Tuning an antibody against a YbjN domain protein from Pedobacter

The target was a YbjN domain-containing protein from Pedobacter sp. BS3, possibly a single domain of the full protein. Its binding site combined strands near the N-terminus with a neighboring helix, offering exposed backbone, many hydrophobic side chains and a few acidic ones.

Target sequence: MFLFGIAGTNGSFQCFADLNEDESQFIFSSICGANTPAEKKRKMLELLNAINYKLFFGNFEMNWEDGEIRFRTSISYKNLNININFIEELIMTNIITMDKSLPSIMERMFGDISIEKAIEHATKEE

The binder was an antibody Fv, the paired variable domains of a heavy and a light chain. Its residues are numbered sequentially along each chain, not by an antibody numbering scheme.

Starting design: VH: DVQLQESGPSLVKPSQTLSLTCSVTGDFLSSLIVSWIRKFPGNRLEYMGFVIVKRLNQYNPSLKSRISITRDTSKNQYYLDLNSVTTEDTATYYCANGDLAYWGQGTLVTVSA VL: DIVLTQSPATLSVTPGNSVSLSCRASQSVGYILHWYQQKSHESPRLLIKYASSSMSGIPSRFSGSGSGTDFTLSINSVETEDFGMYFCQQDGGFPYTFGGGTKLEIK

Structure prediction before any mutation:
């Protein structure tokens, strides 16, 4: 298990990497630096679901109890040799997606951005 | 387990580029991220930056645009380039894995005329 | 940058006695604070990870505690091989930073 902070283009966040060799599993999660306030949780779920629907890899998730937002990519490689390039893509996609989505997440969390504009900002190619 | 070894010149002239190589052997997760750290005379440690995966880098802002850390995936080697060095860049340079559990033995680089 | 302040700068101790080394962060790093030992002419050795998790092969006399901004490395019954430099390091916020170190020396 490896937990570390990273400075993206759009903000700072923490990352979590876990390789469970006994279960042949690799999990990478990026963790948003701010938790969603209780009154914003449903609005945030709308944004996160809208982003998830357009993604090819990984998913945002929010802890309902404390509002923590994570982006998860994971793989089970049972009966296969682990491929470094494959794991690198899971990590790269994870970090890029969190960084790209941070402005929309923060504006949804602390501002009054409409869902339509928040989705546009979060899914816009840069 | 991972083993790291630094290599490169021990003496560099001011205004030149310091170039070091880190050769890595070991398990996949421990070598996924490679970091560079330097220790100045007087025992001050500075984290310089890392490279993760293909071209995702993080550099200490104190090194601004002078630093480049790159990876050659075919050789499992990682490179540090520090441009426009001064005598203040004299230090022992280490490479380490991402969680800094495994370190190379370090290489002293002296910057002098 | 998150500044890590270690105190004392030098700690003189008779073998067999116990000591505590302090590391204070200028802002919260949660639990993402690590402790290293560095002896003369050696690379740093990771002792404690994430404030309190001992690395494999580290003697049980070493323990870590704390969270947020205040952290402690404790050495119960110091042995002669324990003398050297001790550094704290955070990688909860970038850039990652090290403390200035505490020198543990024989009294």

At the outset, the heavy-chain loops lay against the target's helix around Glu88 and Ile91 and reached across to Phe2, Phe4 and Ile6. The light chain ran along the strand at Leu3 and Gly5. Each mutant was made from the best design so far, called the reference, and compared with it. All structures and binding effects here came from a model, so experiments might tell a different story.

1. Heavy-chain Val53Arg, in CDR-H2, was predicted to be damaging. The valine had rested against Glu88, Ile91 and Met92 on the target's helix. With arginine there, the model could not place the antibody with confidence, so there were no reliable new contacts to read. A positive charge near Glu88 might look attractive, but a long, charged side chain was probably a poor fit for a spot where a compact one met hydrophobic neighbors. The starting design remained the reference.

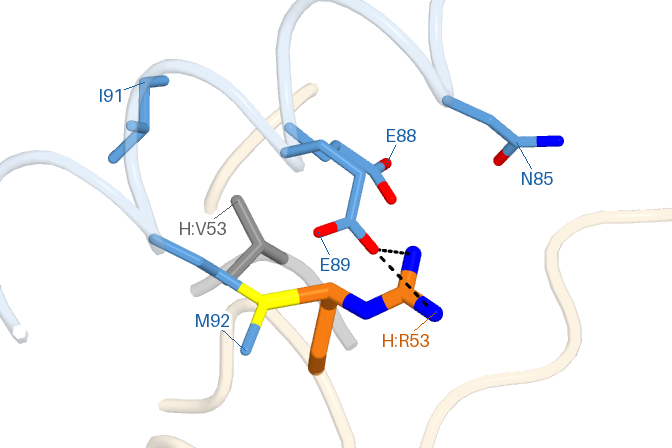
Heavy-chain Val53Arg near target Glu88, Ile91 and Met92, with the old side chain in gray, the new one in orange and target residues in blue. Dashes in these pictures mark polar contacts in a single prediction; the text goes by what most predictions agree on, which may be fewer bonds.

2. Light-chain Ile32Arg, in CDR-L1, left the prediction about where it was. The isoleucine had touched target Leu3 and Gln14, whereas the arginine hydrogen-bonded to the backbone of Met1, and the antibody shifted on the target. Heavy-chain Leu29 and Leu32 now met target Tyr77 and Phe26, respectively, and heavy-chain Ser30 formed a hydrogen bond with Glu21. Meanwhile, heavy-chain Ile33, Ile52 and Gln58 lost their respective packing against Phe4, Ile91 and Ile6. The gains and losses seem to have cancelled, and the replacement was not kept.

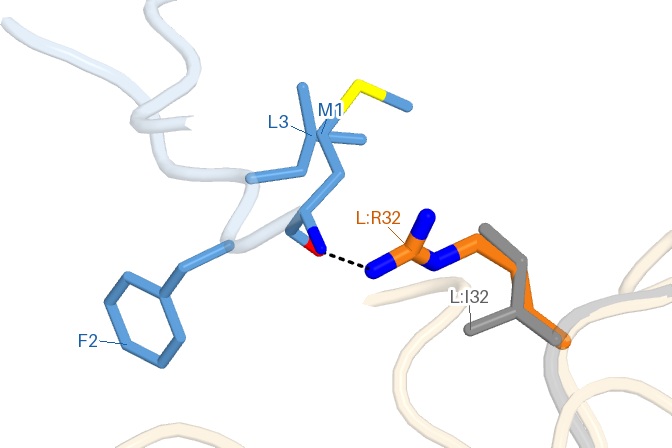
Light-chain Ile32Arg beside target Met1, Phe2 and Leu3, with the old binder laid onto the new pose.

3. Light-chain Asp91Asn, in CDR-L3, made the antibody more likely to bind, by the model. The aspartate had formed a backbone-to-backbone hydrogen bond with target Gly5. Asparagine preserved that bond and added one to the backbone of Leu3. The two side chains are nearly the same size, but asparagine is neutral and its amide can donate a hydrogen bond, which a charged aspartate cannot. Either the new bond or the removal of charge beside a hydrophobic strand could explain the gain. This mutant became the reference.

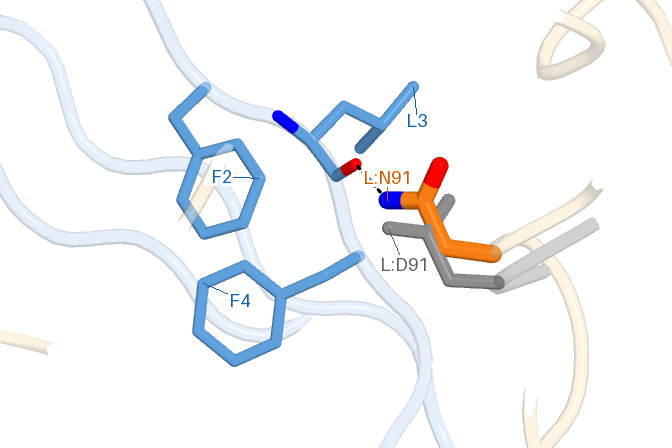
Light-chain Asp91Asn alongside target Phe2, Leu3 and Phe4.

4. Heavy-chain Asp27Arg, in CDR-H1, came out level with the reference in the prediction. The aspartate had sat close to another negative charge, target Glu21, and arginine turned that pairing into a salt bridge. On paper this was an improvement, but charge pairs exposed to water often contribute little, which may have been the case here. Aspartate was retained.

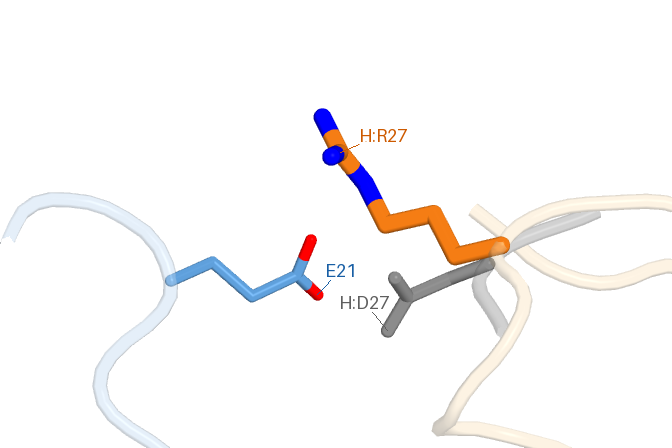
Heavy-chain Asp27Arg and target Glu21.

5. Heavy-chain Leu32Ile, also in CDR-H1, was predicted to be tolerated, with no gain. In the reference, the leucine lay against Ile84 and Ile87 of the target's helix, while its isomer reached only Ile87. Apparently a hydrophobic side chain of the same size served about as well despite branching differently. The reference did not change.

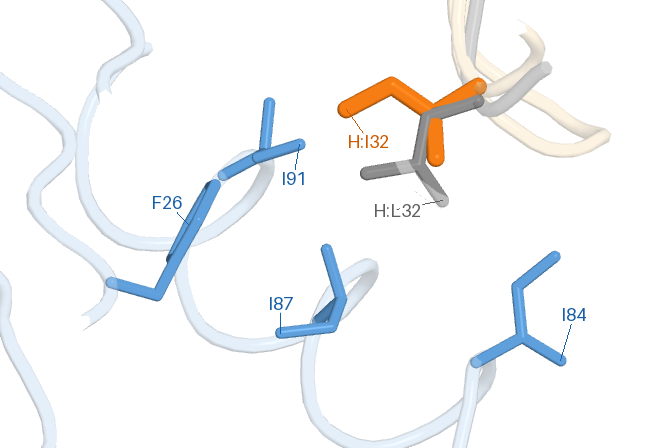
Heavy-chain Leu32Ile among target Phe26, Ile84, Ile87 and Ile91.

6. Light-chain Tyr96Asn, in CDR-L3, was computed to be unfavorable. The tyrosine had both covered target Gly5 and hydrogen-bonded to its backbone, but the asparagine made no lasting contact with the target. Light-chain Tyr31 also lost touch with Leu3, and new packing between heavy-chain Phe50 and target Phe4 did not make up the difference. Glycine leaves a strand open to the close approach of a ring, and asparagine was probably too short to fill that space or reach the backbone. Tyrosine stayed.

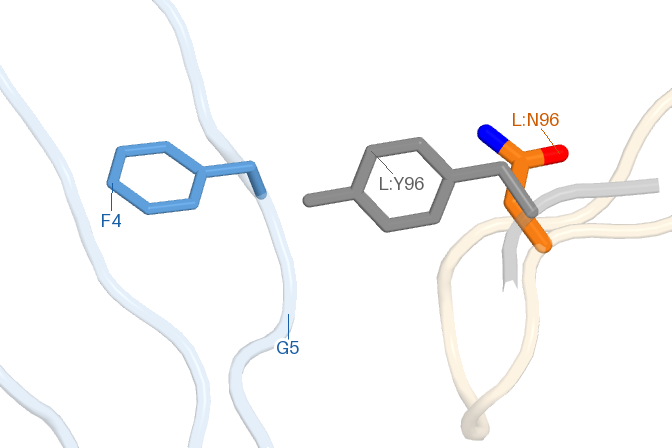
Light-chain Tyr96Asn next to target Phe4 and Gly5.

7. Heavy-chain Asp99Ile, in CDR-H3, was computed to be about neutral and was not carried forward. Both the old and the new side chain leaned on target Phe2. Isoleucine would seem the more natural partner for an aromatic ring, but the mutant also lacked the hydrogen bond from light-chain Asn91 to the backbone of Leu3. A better hydrophobic match may have been offset by that loss, or neither may have mattered much.

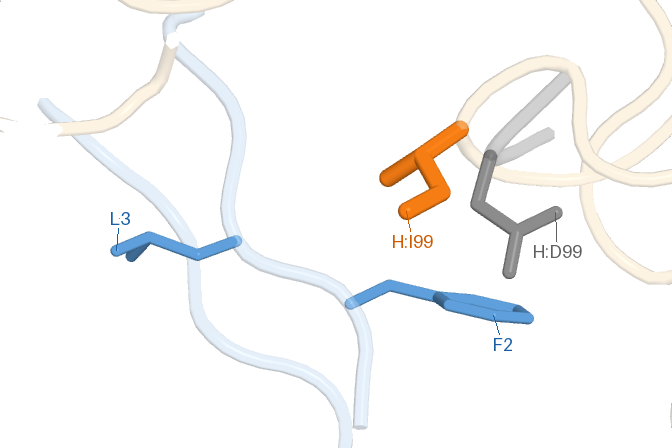
Heavy-chain Asp99Ile near target Phe2 and Leu3.

8. Light-chain Tyr31Phe, in CDR-L1, made the antibody neither more nor less likely to bind, by the model. Phenylalanine sat against target Leu3 just as tyrosine had. The two differ only by a hydroxyl group, which apparently added little at this interface. The reference kept its tyrosine.

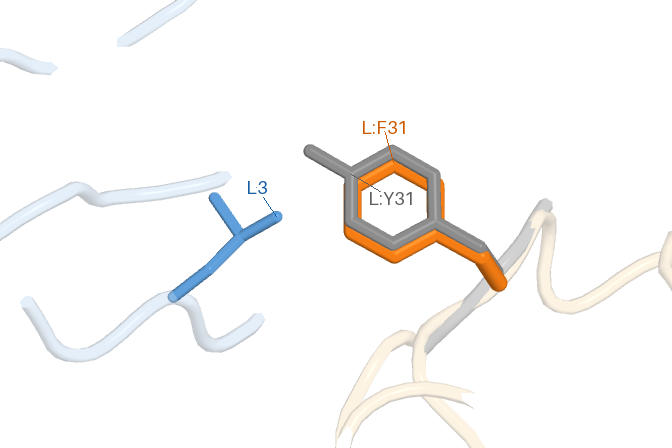
Light-chain Tyr31Phe beside target Leu3.

9. Light-chain Ile32Val had no clear effect on the prediction. Valine, one carbon smaller, maintained the isoleucine's contact with target Leu3. Together with the earlier arginine mutant, this suggested that the position did not depend on isoleucine's exact shape. The replacement was set aside.

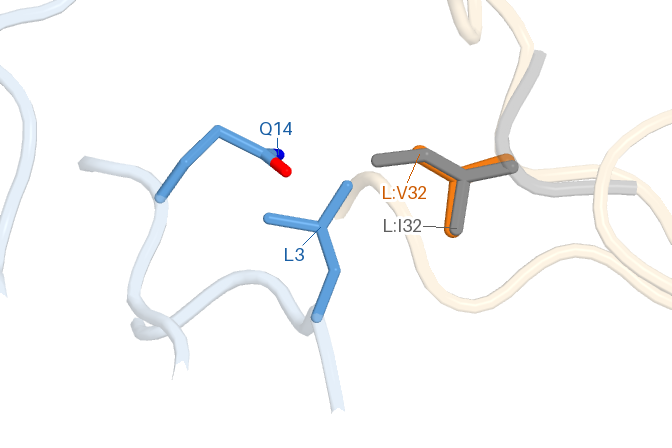
Light-chain Ile32Val with target Leu3 and Gln14.

10. Heavy-chain Asp27Ser was predicted to be tolerated but no better. Serine removed the negative charge near target Glu21 and formed no persistent contact of its own. Negative, positive and neutral side chains had now fared alike here, implying that the interaction with Glu21 carried little weight. Aspartate again stayed in place.

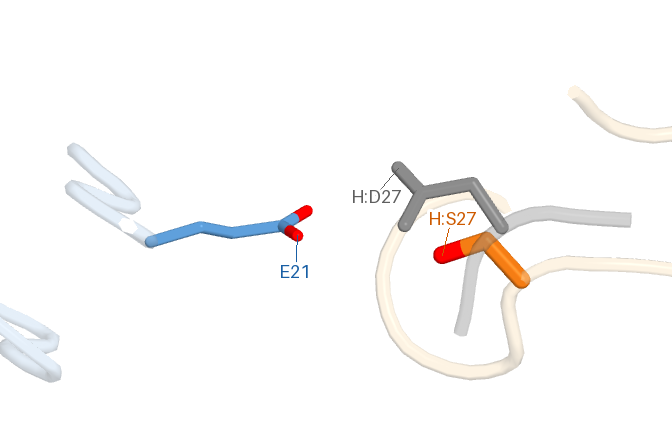
Heavy-chain Asp27Ser near target Glu21.

11. Heavy-chain Leu56Phe, in CDR-H2, came out ahead in the prediction. In the reference, the leucine touched Met92 and Ile95 on the target's helix. Phenylalanine held on to both and also reached Ile6 on the strand. The larger, flat side chain probably filled the hydrophobic space between helix and strand more completely. This mutant, which also carried light-chain Asn91, became the new reference.

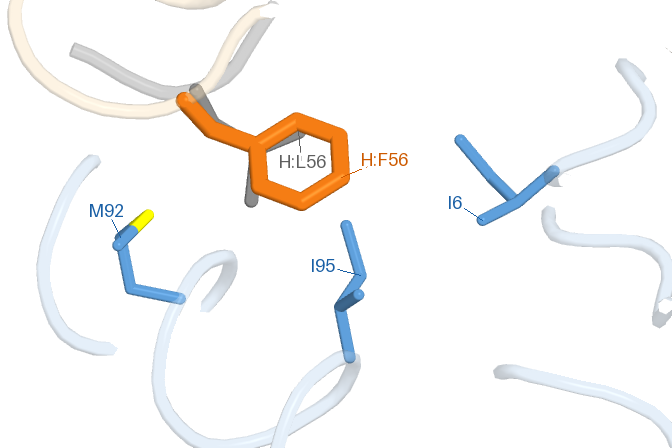
Heavy-chain Leu56Phe among target Ile6, Met92 and Ile95.

12. Light-chain Gly93Tyr, in CDR-L3, was predicted to be advantageous. The glycine had made no consistent contact, and the tyrosine only grazed target Gly5 and Gln14. Nearby, light-chain Tyr96 regained close packing against Gly5, which the reference had lacked. Such slight direct contact does not explain the result well. One possibility is that replacing a flexible glycine steadied the loop and helped seat Tyr96. The replacement was carried forward into the reference.

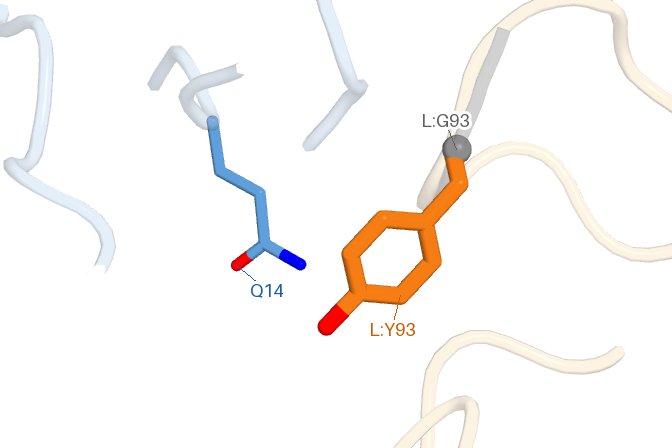
Light-chain Gly93Tyr and target Gln14.

13. Heavy-chain Asn57Thr, in CDR-H2, neither helped nor hurt in the model. Although the position adjoined heavy-chain Phe56, neither asparagine nor threonine engaged the target in any sustained way. Exchanging small polar side chains outside the contact surface would be expected to do little, and the reference was unchanged.

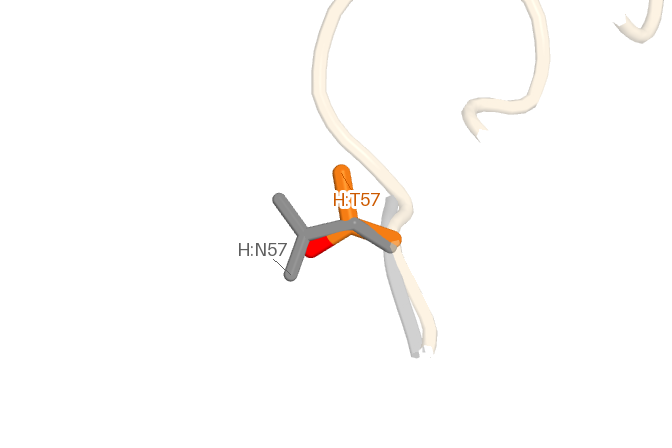
Heavy-chain Asn57Thr, with no target residue close enough to be drawn.

14. Light-chain Tyr31Leu finished about even with the reference in the prediction. The tyrosine's contact with target Leu3 disappeared, and leucine found no stable substitute. That contact was apparently dispensable, perhaps because light-chain Ile32 and Tyr50 also lay against Leu3. Leucine was not adopted.

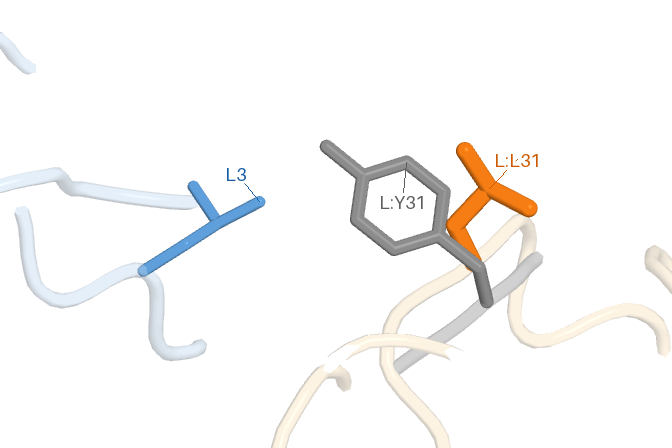
Light-chain Tyr31Leu near target Leu3.

15. Light-chain Tyr31Ser was computed to make little difference. The small, polar serine also gave up the contact with target Leu3. With tyrosine, phenylalanine, leucine and serine all performing similarly, neither a ring nor hydrophobic bulk seemed necessary at this position. The reference stood.

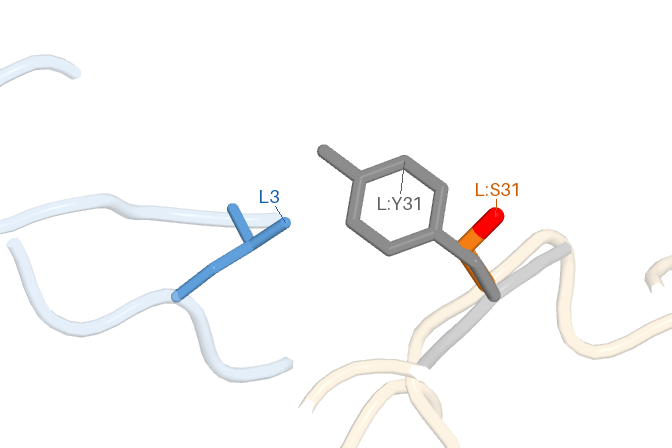
Light-chain Tyr31Ser and target Leu3.

16. Heavy-chain Gly98Phe, in CDR-H3, made the antibody less likely to bind, by the model. The glycine had only brushed target Phe2, and the new ring settled against Phe4. However, heavy-chain Ile33 lost its hold on both Phe2 and Phe4, and heavy-chain Phe50 came away from Ile6. The ring probably crowded an already occupied region, disrupting more packing than it supplied. Glycine was retained.

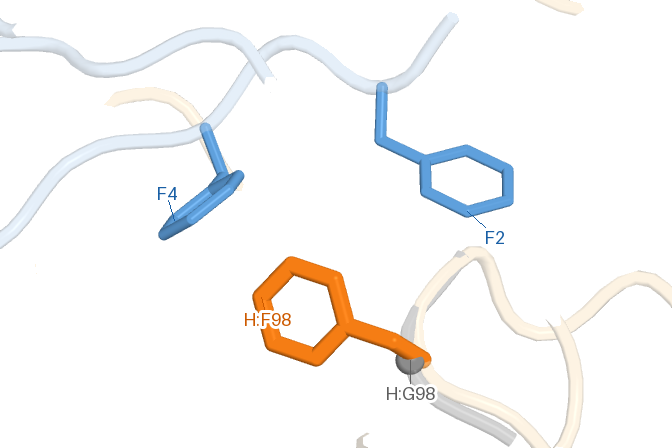
Heavy-chain Gly98Phe beside target Phe2 and Phe4.

The best design overall was mutant 12, which combined light-chain Asp91Asn, heavy-chain Leu56Phe and light-chain Gly93Tyr. It came out far ahead of the starting design in the prediction, and the model was confident about its interface.

Final design: VH: DVQLQESGPSLVKPSQTLSLTCSVTGDFLSSLIVSWIRKFPGNRLEYMGFVIVKRFNQYNPSLKSRISITRDTSKNQYYLDLNSVTTEDTATYYCANGDLAYWGQGTLVTVSA VL: DIVLTQSPATLSVTPGNSVSLSCRASQSVGYILHWYQQKSHESPRLLIKYASSSMSGIPSRFSGSGSGTDFTLSINSVETEDFGMYFCQQNGYFPYTFGGGTKLEIK

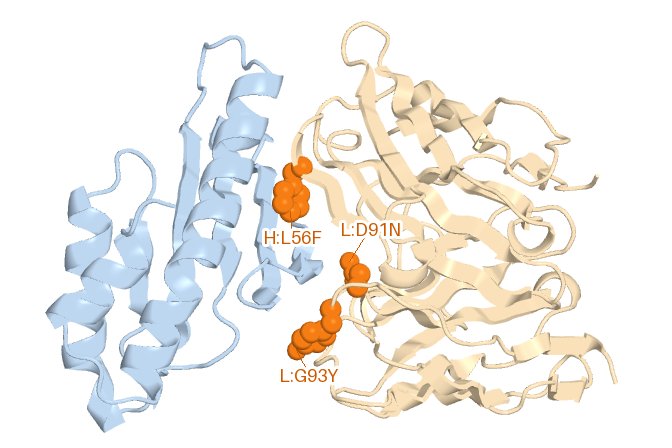
The whole final complex, with the target in pale blue, the binder in pale orange and the side chains that differ from the start as orange spheres.

Along the target's N-terminal strand, the predictions favored a binder that satisfied the exposed backbone of Leu3 and Gly5. That meant a neutral amide over an acid at light-chain 91 and a long, hydrogen-bonding tyrosine at light-chain 96, with light-chain Tyr50 also bonding to Leu3. Tyrosine was preferred to glycine at light-chain 93, possibly for its effect on the loop.

Across the hydrophobic face, the predictions favored side chains sized to the available space: an aromatic ring at heavy-chain 56 to span target Ile6, Met92 and Ile95, a compact valine at heavy-chain 53 against the helix, and glycine at heavy-chain 98, leaving room for heavy-chain Ile33 to meet Phe2 and Phe4. In the final model, heavy-chain Phe28, Leu32 and Ile52 covered more of the helix, and heavy-chain Arg55 formed salt bridges with Glu88 and Glu89, although the need for those bridges was not tested.

The replacements tried at heavy-chain 27, 32, 57 and 99 and at light-chain 31 and 32 offered no computed gain, even when one added a salt bridge. What the predictions argued against was arginine at heavy-chain 53, a bulky ring at heavy-chain 98, and a short polar side chain in place of the tyrosine that covered target Gly5.